The target is the regulatory protein SoxX from Paracoccaceae.

Target sequence: MADPAGGLRLLMIEQSGCSYCVAFNRDIAPIYEKTELGAAAPLFHADLREDMPDGVSLASKPFVTPTFILIGPDGQELSRLTGFPGEDFFWPFVEDMITQAQESLDQSALN

Starting nanobody (VHH), numbered sequentially along the chain: QVQLQESGGGLVQAGGSLRLSCAASGNYLSVNAAGWYRQAPGKEREFVAGILWDGRTAYADSVKGRFTISRDNAKNTVYLQMNSLKPEDTAVYYCAVVSVDRGGDRRPYYYWGQGTQVTVSS

All structures and binding outcomes here are computed predictions, not measurements.

## Candidate 1

How does the nanobody fare with A58→R/Y110→F, in CDR2 and CDR3?

Result: It ranks far worse than the starting design, which remains the incumbent. Binder A58 rests against target P92, F93 and D96, while binder Y110 hydrogen-bonds to the backbone of target E87 and D88. The candidate cannot be placed reliably, perhaps because arginine crowds the first patch or phenylalanine lacks tyrosine's hydroxyl.

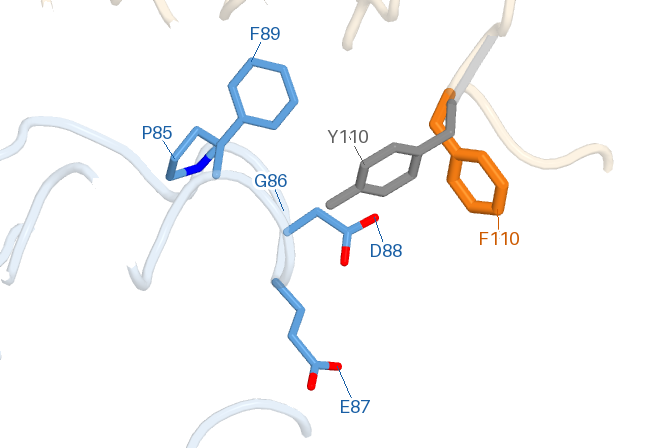
Y110→F overlaid on the incumbent's pose, with the old side chain gray, the new one orange and target residues P85 to F89 blue. Only one of the repeated predictions is pictured each time, with dashes for its possible hydrogen bonds; only those that persist from model to model count as bonds in the text.

## Candidate 2

What follows from enlarging small residues in CDR1 and CDR2 with A33→T/G50→R?

Result: The pair is computed to be strongly unfavorable. Binder A33 lies against target F89, and binder G50 grazes target F93. No dependable pose emerges, suggesting little spare room beside these rings.

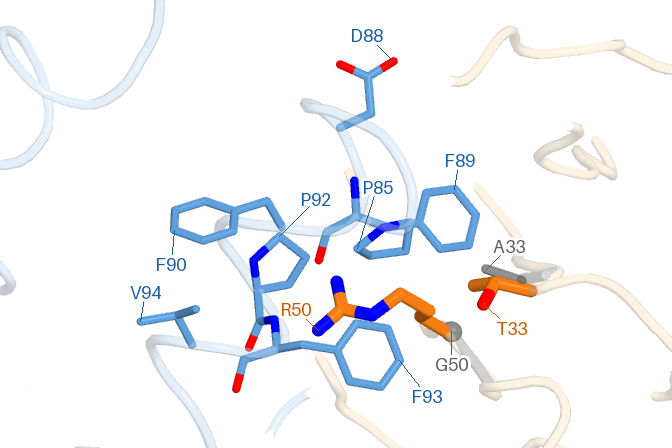
A33→T/G50→R overlaid on the incumbent's pose, near target F89 and F93.

## Candidate 3

Does I51→M/V98→P, in CDR2 and CDR3, help or hurt?

Result: This candidate ranks lower, and its placement is uncertain. Binder I51 only brushes target F93, whereas binder V98 sits against target P85 and F89. Proline may disturb that packing by constraining the backbone.

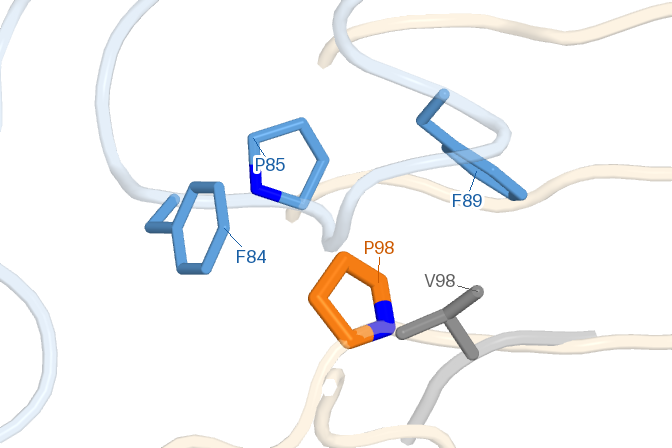
V98→P beside target F84, P85 and F89.

## Candidate 4

What if a CDR2 proline accompanies the CDR3 phenylalanine, in A58→P/Y110→F?

Result: It comes out far behind in the prediction. The original contacts around target P92 and D88 give way to an unresolved interface. Y110→F is shared with candidate 1, which casts suspicion on it, but position 58 changes both times.

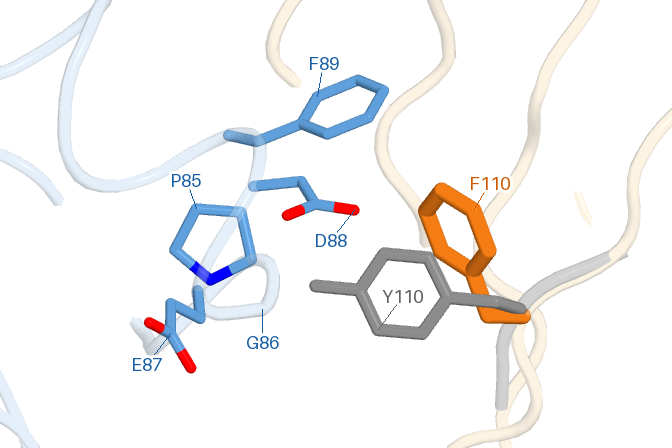
Y110→F overlaid on the incumbent's pose, beside target G86, E87 and D88.

## Candidate 5

Where does A34→M/A58→L/D105→Y/Y110→S, spanning all three CDRs, rank?

Result: It ranks far better and becomes the incumbent. Binder L58 keeps alanine's contacts with target P92, F93 and D96, plausibly covering this largely nonpolar patch more fully. Binder S110 trades tyrosine's packing and backbone bonds for a hydrogen bond to target D88. Positions 34 and 105 touch the target only lightly, before and after.

Elsewhere, binder W53 gains a hydrogen bond to the backbone of target T82, binder A96 meets target F89, and the backbone of binder R106 bonds to target S19. The interface may have resettled, and no single mutation can claim the gain.

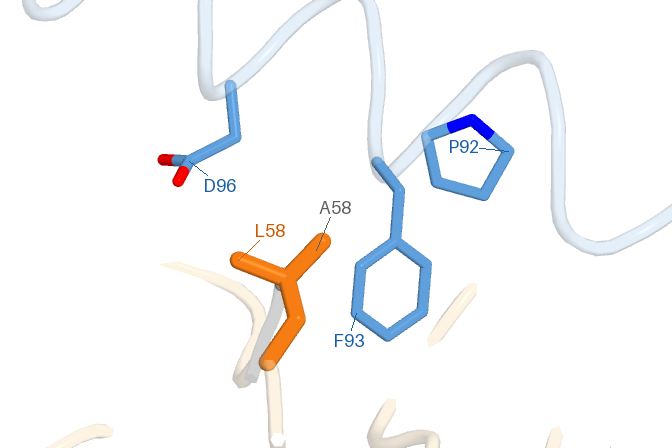
A58→L beside target P92, F93 and D96.

## Candidate 6

How does a more hydrophobic CDR3, with G104→L/R107→F, compare?

Result: The prediction puts it far behind, without a reliable pose. Binder G104 has no lasting contact, but binder R107 touches target A23 and forms a salt bridge with target D27, despite the nearby positive charge of target R26. Phenylalanine cannot make that bridge, which may contribute.

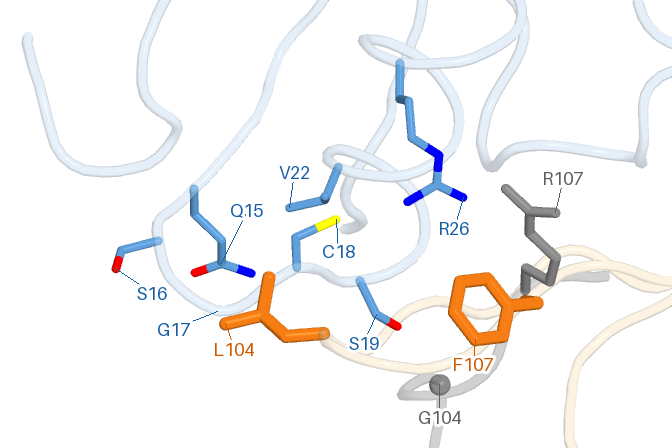
G104→L/R107→F overlaid on the incumbent's pose, near target S19, V22 and R26.

## Candidate 7

What do the polar CDR3 replacements Y105→N/R107→K do?

Result: The candidate ranks higher, and both mutations carry forward. Binder position 105 gives up a faint contact with target Y20. Binder K107 loses arginine's contacts with target A23 and D27 while staying near target R26. These contacts do not explain the improvement, though they suggest that the salt bridge is dispensable.

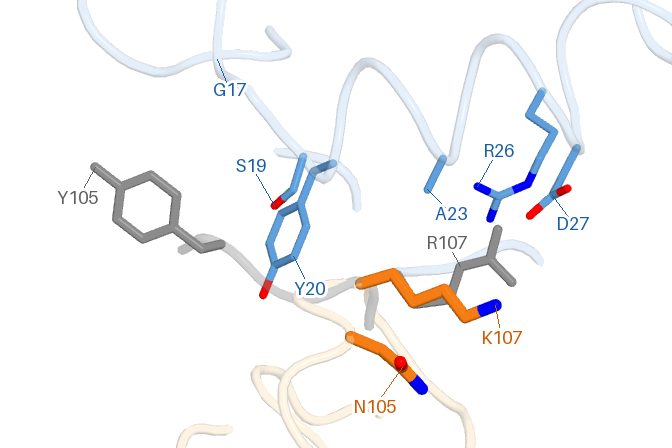
Y105→N/R107→K near target Y20, A23, R26 and D27.

## Candidate 8

How does N32→D/M34→A/L58→K/R106→Y, across the three CDRs, perform?

Result: It ranks far lower. Binder N32 hydrogen-bonds to the backbone of target F84, whereas its replacement finds no steady partner. Binder K58 retains leucine's contacts and adds a salt bridge to target D96, while positions 34 and 106 remain marginal. A new salt bridge thus does not guarantee a better design.

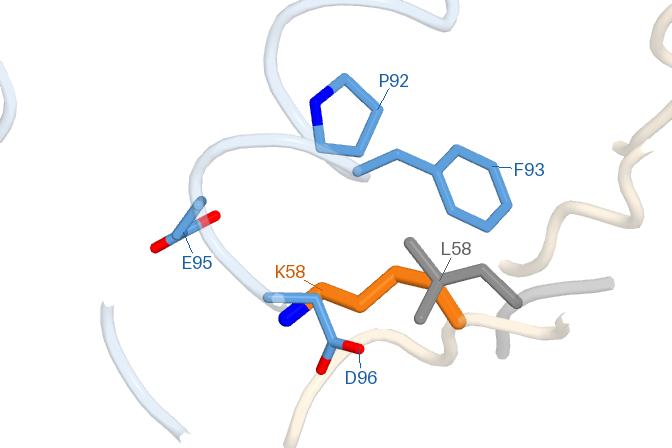
L58→K beside target P92, F93, E95 and D96.

## Candidate 9

What happens with N32→D/K107→R, which repeats the CDR1 aspartate and restores the CDR3 arginine?

Result: This pair comes out ahead in the prediction and becomes the incumbent. Binder D32 exchanges asparagine's bond to target F84 for packing and a hydrogen bond with target Y20, whose hydroxyl is a suitable partner for a carboxylate. The backbone of binder V100 also bonds to that tyrosine, and binder Y37 gains packing against target D88.

Binder R107, like lysine, stays near target R26. The new bonds offer a plausible explanation, but candidate 8 shows that aspartate does not find this partner in every setting.

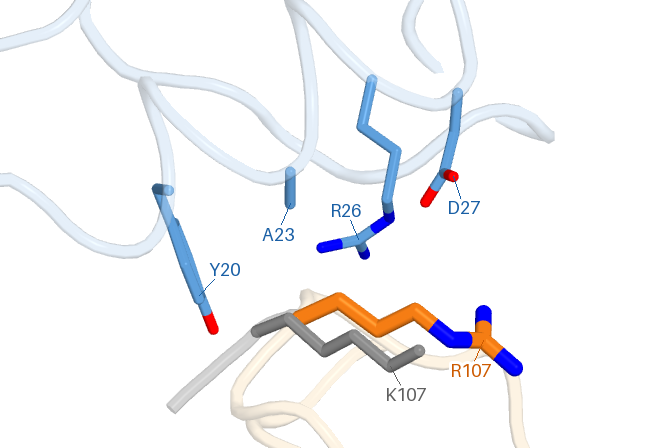
K107→R near target Y20, A23, R26 and D27.

## Candidate 10

How do aromatic rings in CDR2 and CDR3 fare, with L58→Y/R106→W?

Result: They are computed to be highly unfavorable, leaving the pose in doubt. Binder L58 covers target P92, F93 and D96, while binder R106 skims target S19 and Y20. Either ring might be hard to accommodate.

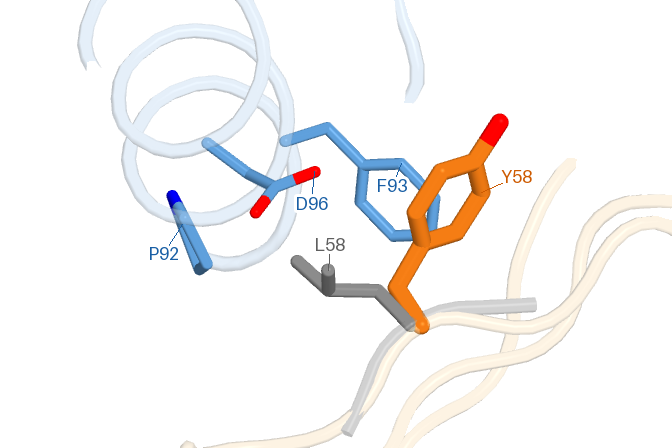
L58→Y overlaid on the incumbent's pose, beside target P92, F93 and D96.

## Candidate 11

What if R107→L/S110→K moves a positive charge along CDR3?

Result: The design ranks far worse, with no trustworthy placement. Leucine removes a like charge near target R26, but lysine replaces the serine bonded to target D88. Although opposite in charge to that aspartate, lysine may not fit the same geometry.

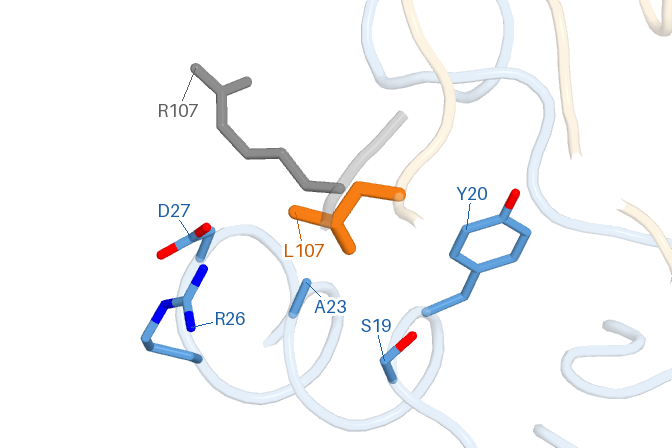
R107→L near target Y20, A23, R26 and D27.

## Candidate 12

Does L58→F/R107→Y, in CDR2 and CDR3, move the design up or down?

Result: It ranks much lower. Binder F58 keeps target P92 and F93 but loses target D96. Binder Y107 replaces the charge near target R26 with packing against target A23 and F84, yet binder V100 loses its backbone bond to target Y20. The rings may shift the interface at a net cost.

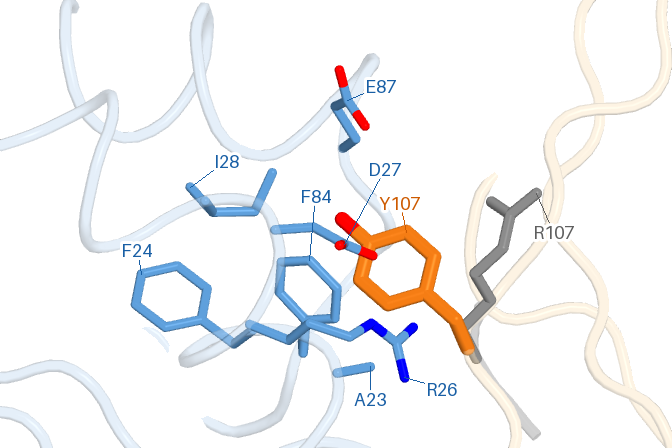
R107→Y near target A23, R26, D27 and F84.

## Candidate 13

What comes of L52→I/L58→H/R106→S/P108→L, in CDR2 and CDR3?

Result: The set falls far behind in the prediction and has no clear pose. In the incumbent, L52 meets target P85 and F93, L58 covers the target P92 patch, P108 nestles against target Y20, F84 and G86, and R106 is peripheral. Reshaping several packed side chains probably spoils the fit.

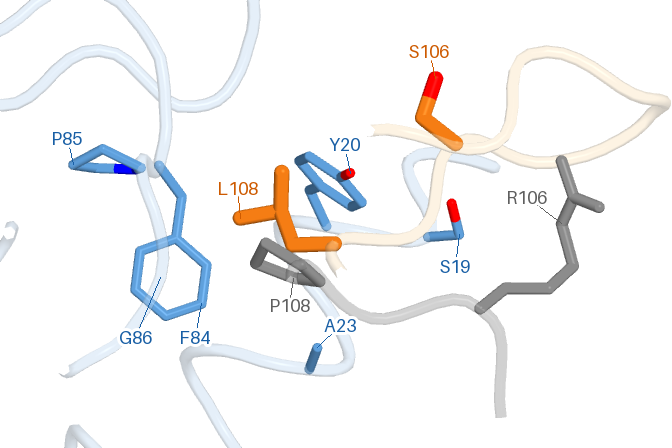
R106→S/P108→L overlaid on the incumbent's pose, near target S19, Y20, F84 and G86.

## Candidate 14

Where does A33→W/M34→L/L52→N/P108→T, touching every CDR, land?

Result: It ranks far below the incumbent, and its contacts are uncertain. Tryptophan may overfill the space beside target F89, which binder A33 contacts and M34 only grazes. Meanwhile, polar groups replace the nonpolar packing of binder L52 and P108 around target P85.

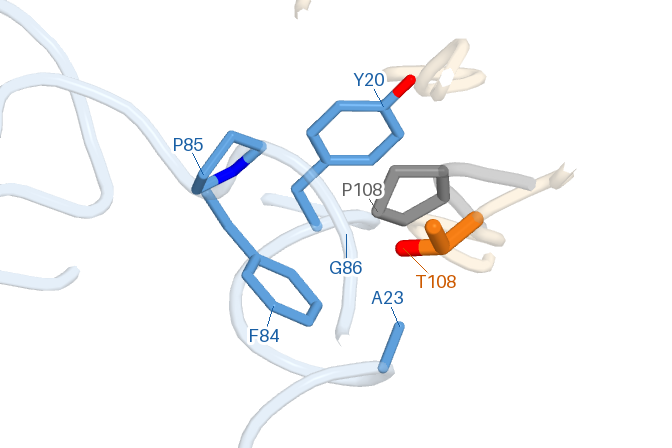
P108→T overlaid on the incumbent's pose, near target Y20, F84 and G86.

## Candidate 15

What about exchanging CDR1 and CDR3 charges for hydrophobic groups, with D32→W/R106→L?

Result: The exchange is computed to be very unfavorable, and no convincing complex emerges. Binder R106 hardly engages target S19 and Y20, so losing the bond from binder D32 to target Y20 seems the likelier cause.

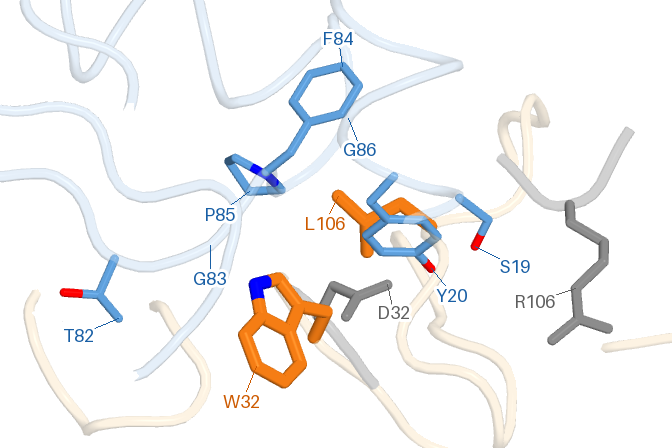
D32→W/R106→L overlaid on the incumbent's pose, near target S19, Y20 and F84.

## Candidate 16

How does the binder respond to D32→G/G50→A/L52→E/P108→E, across its CDRs?

Result: It ranks much worse and cannot be positioned with confidence. Glycine removes the side chain bonded to target Y20, and alanine adds bulk near target F89 and F93. The glutamates put charge where leucine and proline meet target rings, and burying it is likely to be costly.

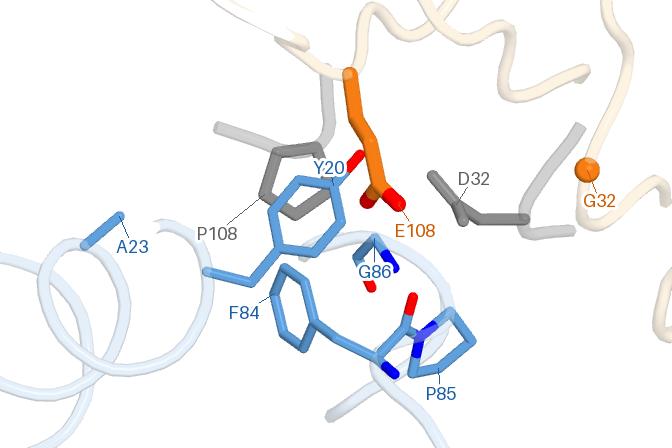
D32→G/P108→E near target Y20, F84, P85 and G86.

## Candidate 17

What is the effect of D32→I/A33→M/G35→L/L52→R, in CDR1 and CDR2?

Result: The prediction leaves it far behind, with an unsettled pose. Isoleucine cannot keep aspartate's bond to target Y20. Larger residues at binder positions 33 and 35 may crowd target F89, while arginine brings charge to leucine's place against target P85 and F93.

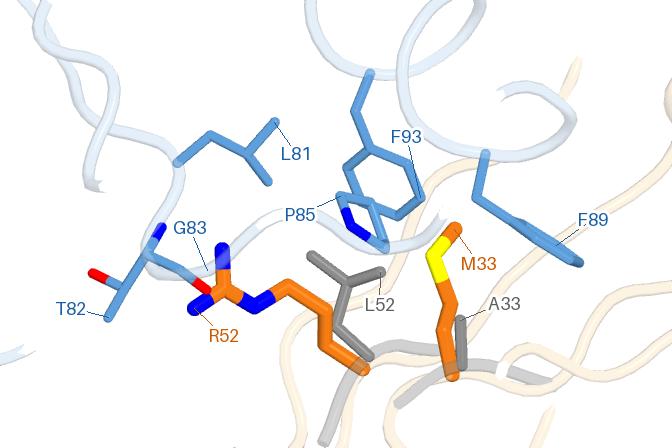
A33→M/L52→R overlaid on the incumbent's pose, near target P85, F89 and F93.

## Candidate 18

How does A96→V/S110→Y, which returns a starting tyrosine to CDR3, compare?

Result: It ranks far lower and yields no reliable interface. Binder A96 abuts target F89, and binder S110 bonds to target D88. Tyrosine fits in the starting design, so the trouble may be valine's extra bulk or tyrosine's altered surroundings.

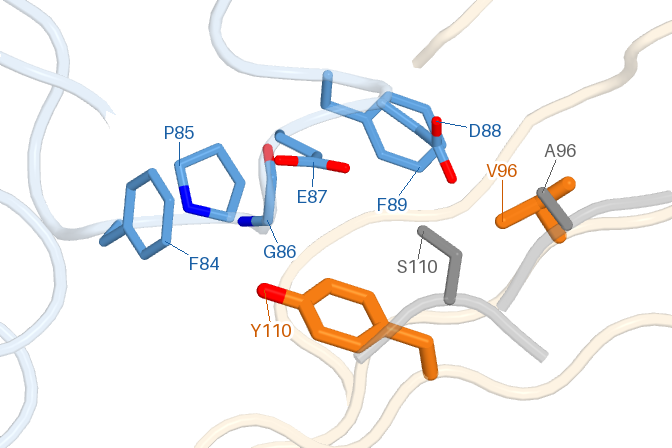
A96→V/S110→Y near target G86, D88 and F89.

## Candidate 19

What do smaller side chains in CDR2 and CDR3 bring, with L58→T/R107→A?

Result: The candidate ranks worse. Binder T58 keeps leucine's partners, while binder A107 sheds the charge near target R26 and just brushes target Y20 and A23. Binder V98 and P108 gain packing against target P85, but binder D32 loses its hold on target Y20, and binder W53 its bond to target T82. Those losses may outweigh the gains.

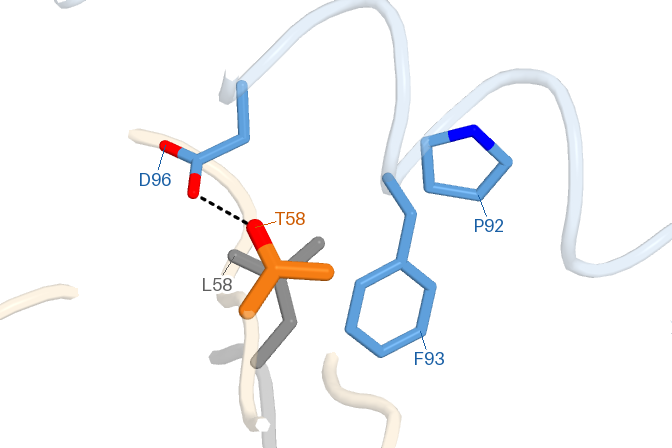
L58→T beside target P92, F93 and D96.

## What the predictions favor

Candidate 9 is the best design overall, ranking far better than the start and differing from it by N32→D/A34→M/A58→L/D105→N/Y110→S.

Final sequence: QVQLQESGGGLVQAGGSLRLSCAASGNYLSVDAMGWYRQAPGKEREFVAGILWDGRTLYADSVKGRFTISRDNAKNTVYLQMNSLKPEDTAVYYCAVVSVDRGGNRRPYSYWGQGTQVTVSS

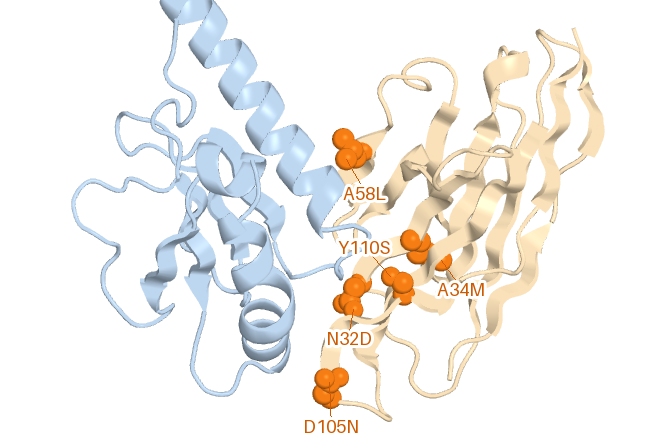
The final complex, with SoxX pale blue, the nanobody pale orange and side chains that differ from the start as orange spheres.

Mutations always come in groups here, so preferences at single positions are inferences. The predictions favor close nonpolar packing over the target's rings: compact binder A33, A96 and V98 against target F89, binder F47 against target F89 and P92, leucines at binder positions 52 and 58 around target F93, and binder P108 against target Y20, F84 and G86.

Around that core, they favor hydrogen bonds from binder D32 and the V100 backbone to target Y20, and from a small polar binder S110 to target D88. Binder Y37, W53 and R56 bond to the target backbone at D88, T82 and R80, respectively. Arginine or lysine appears at binder position 107 in every incumbent, despite neighboring target R26, a preference the contacts do not explain.

The predictions disfavor combinations that enlarge binder positions 33, 35, 50 or 96, put polar or charged groups at 52 or 108, place rings or charges at 58, or remove the hydrogen-bonding side chain at 32 or the hydroxyl at 110.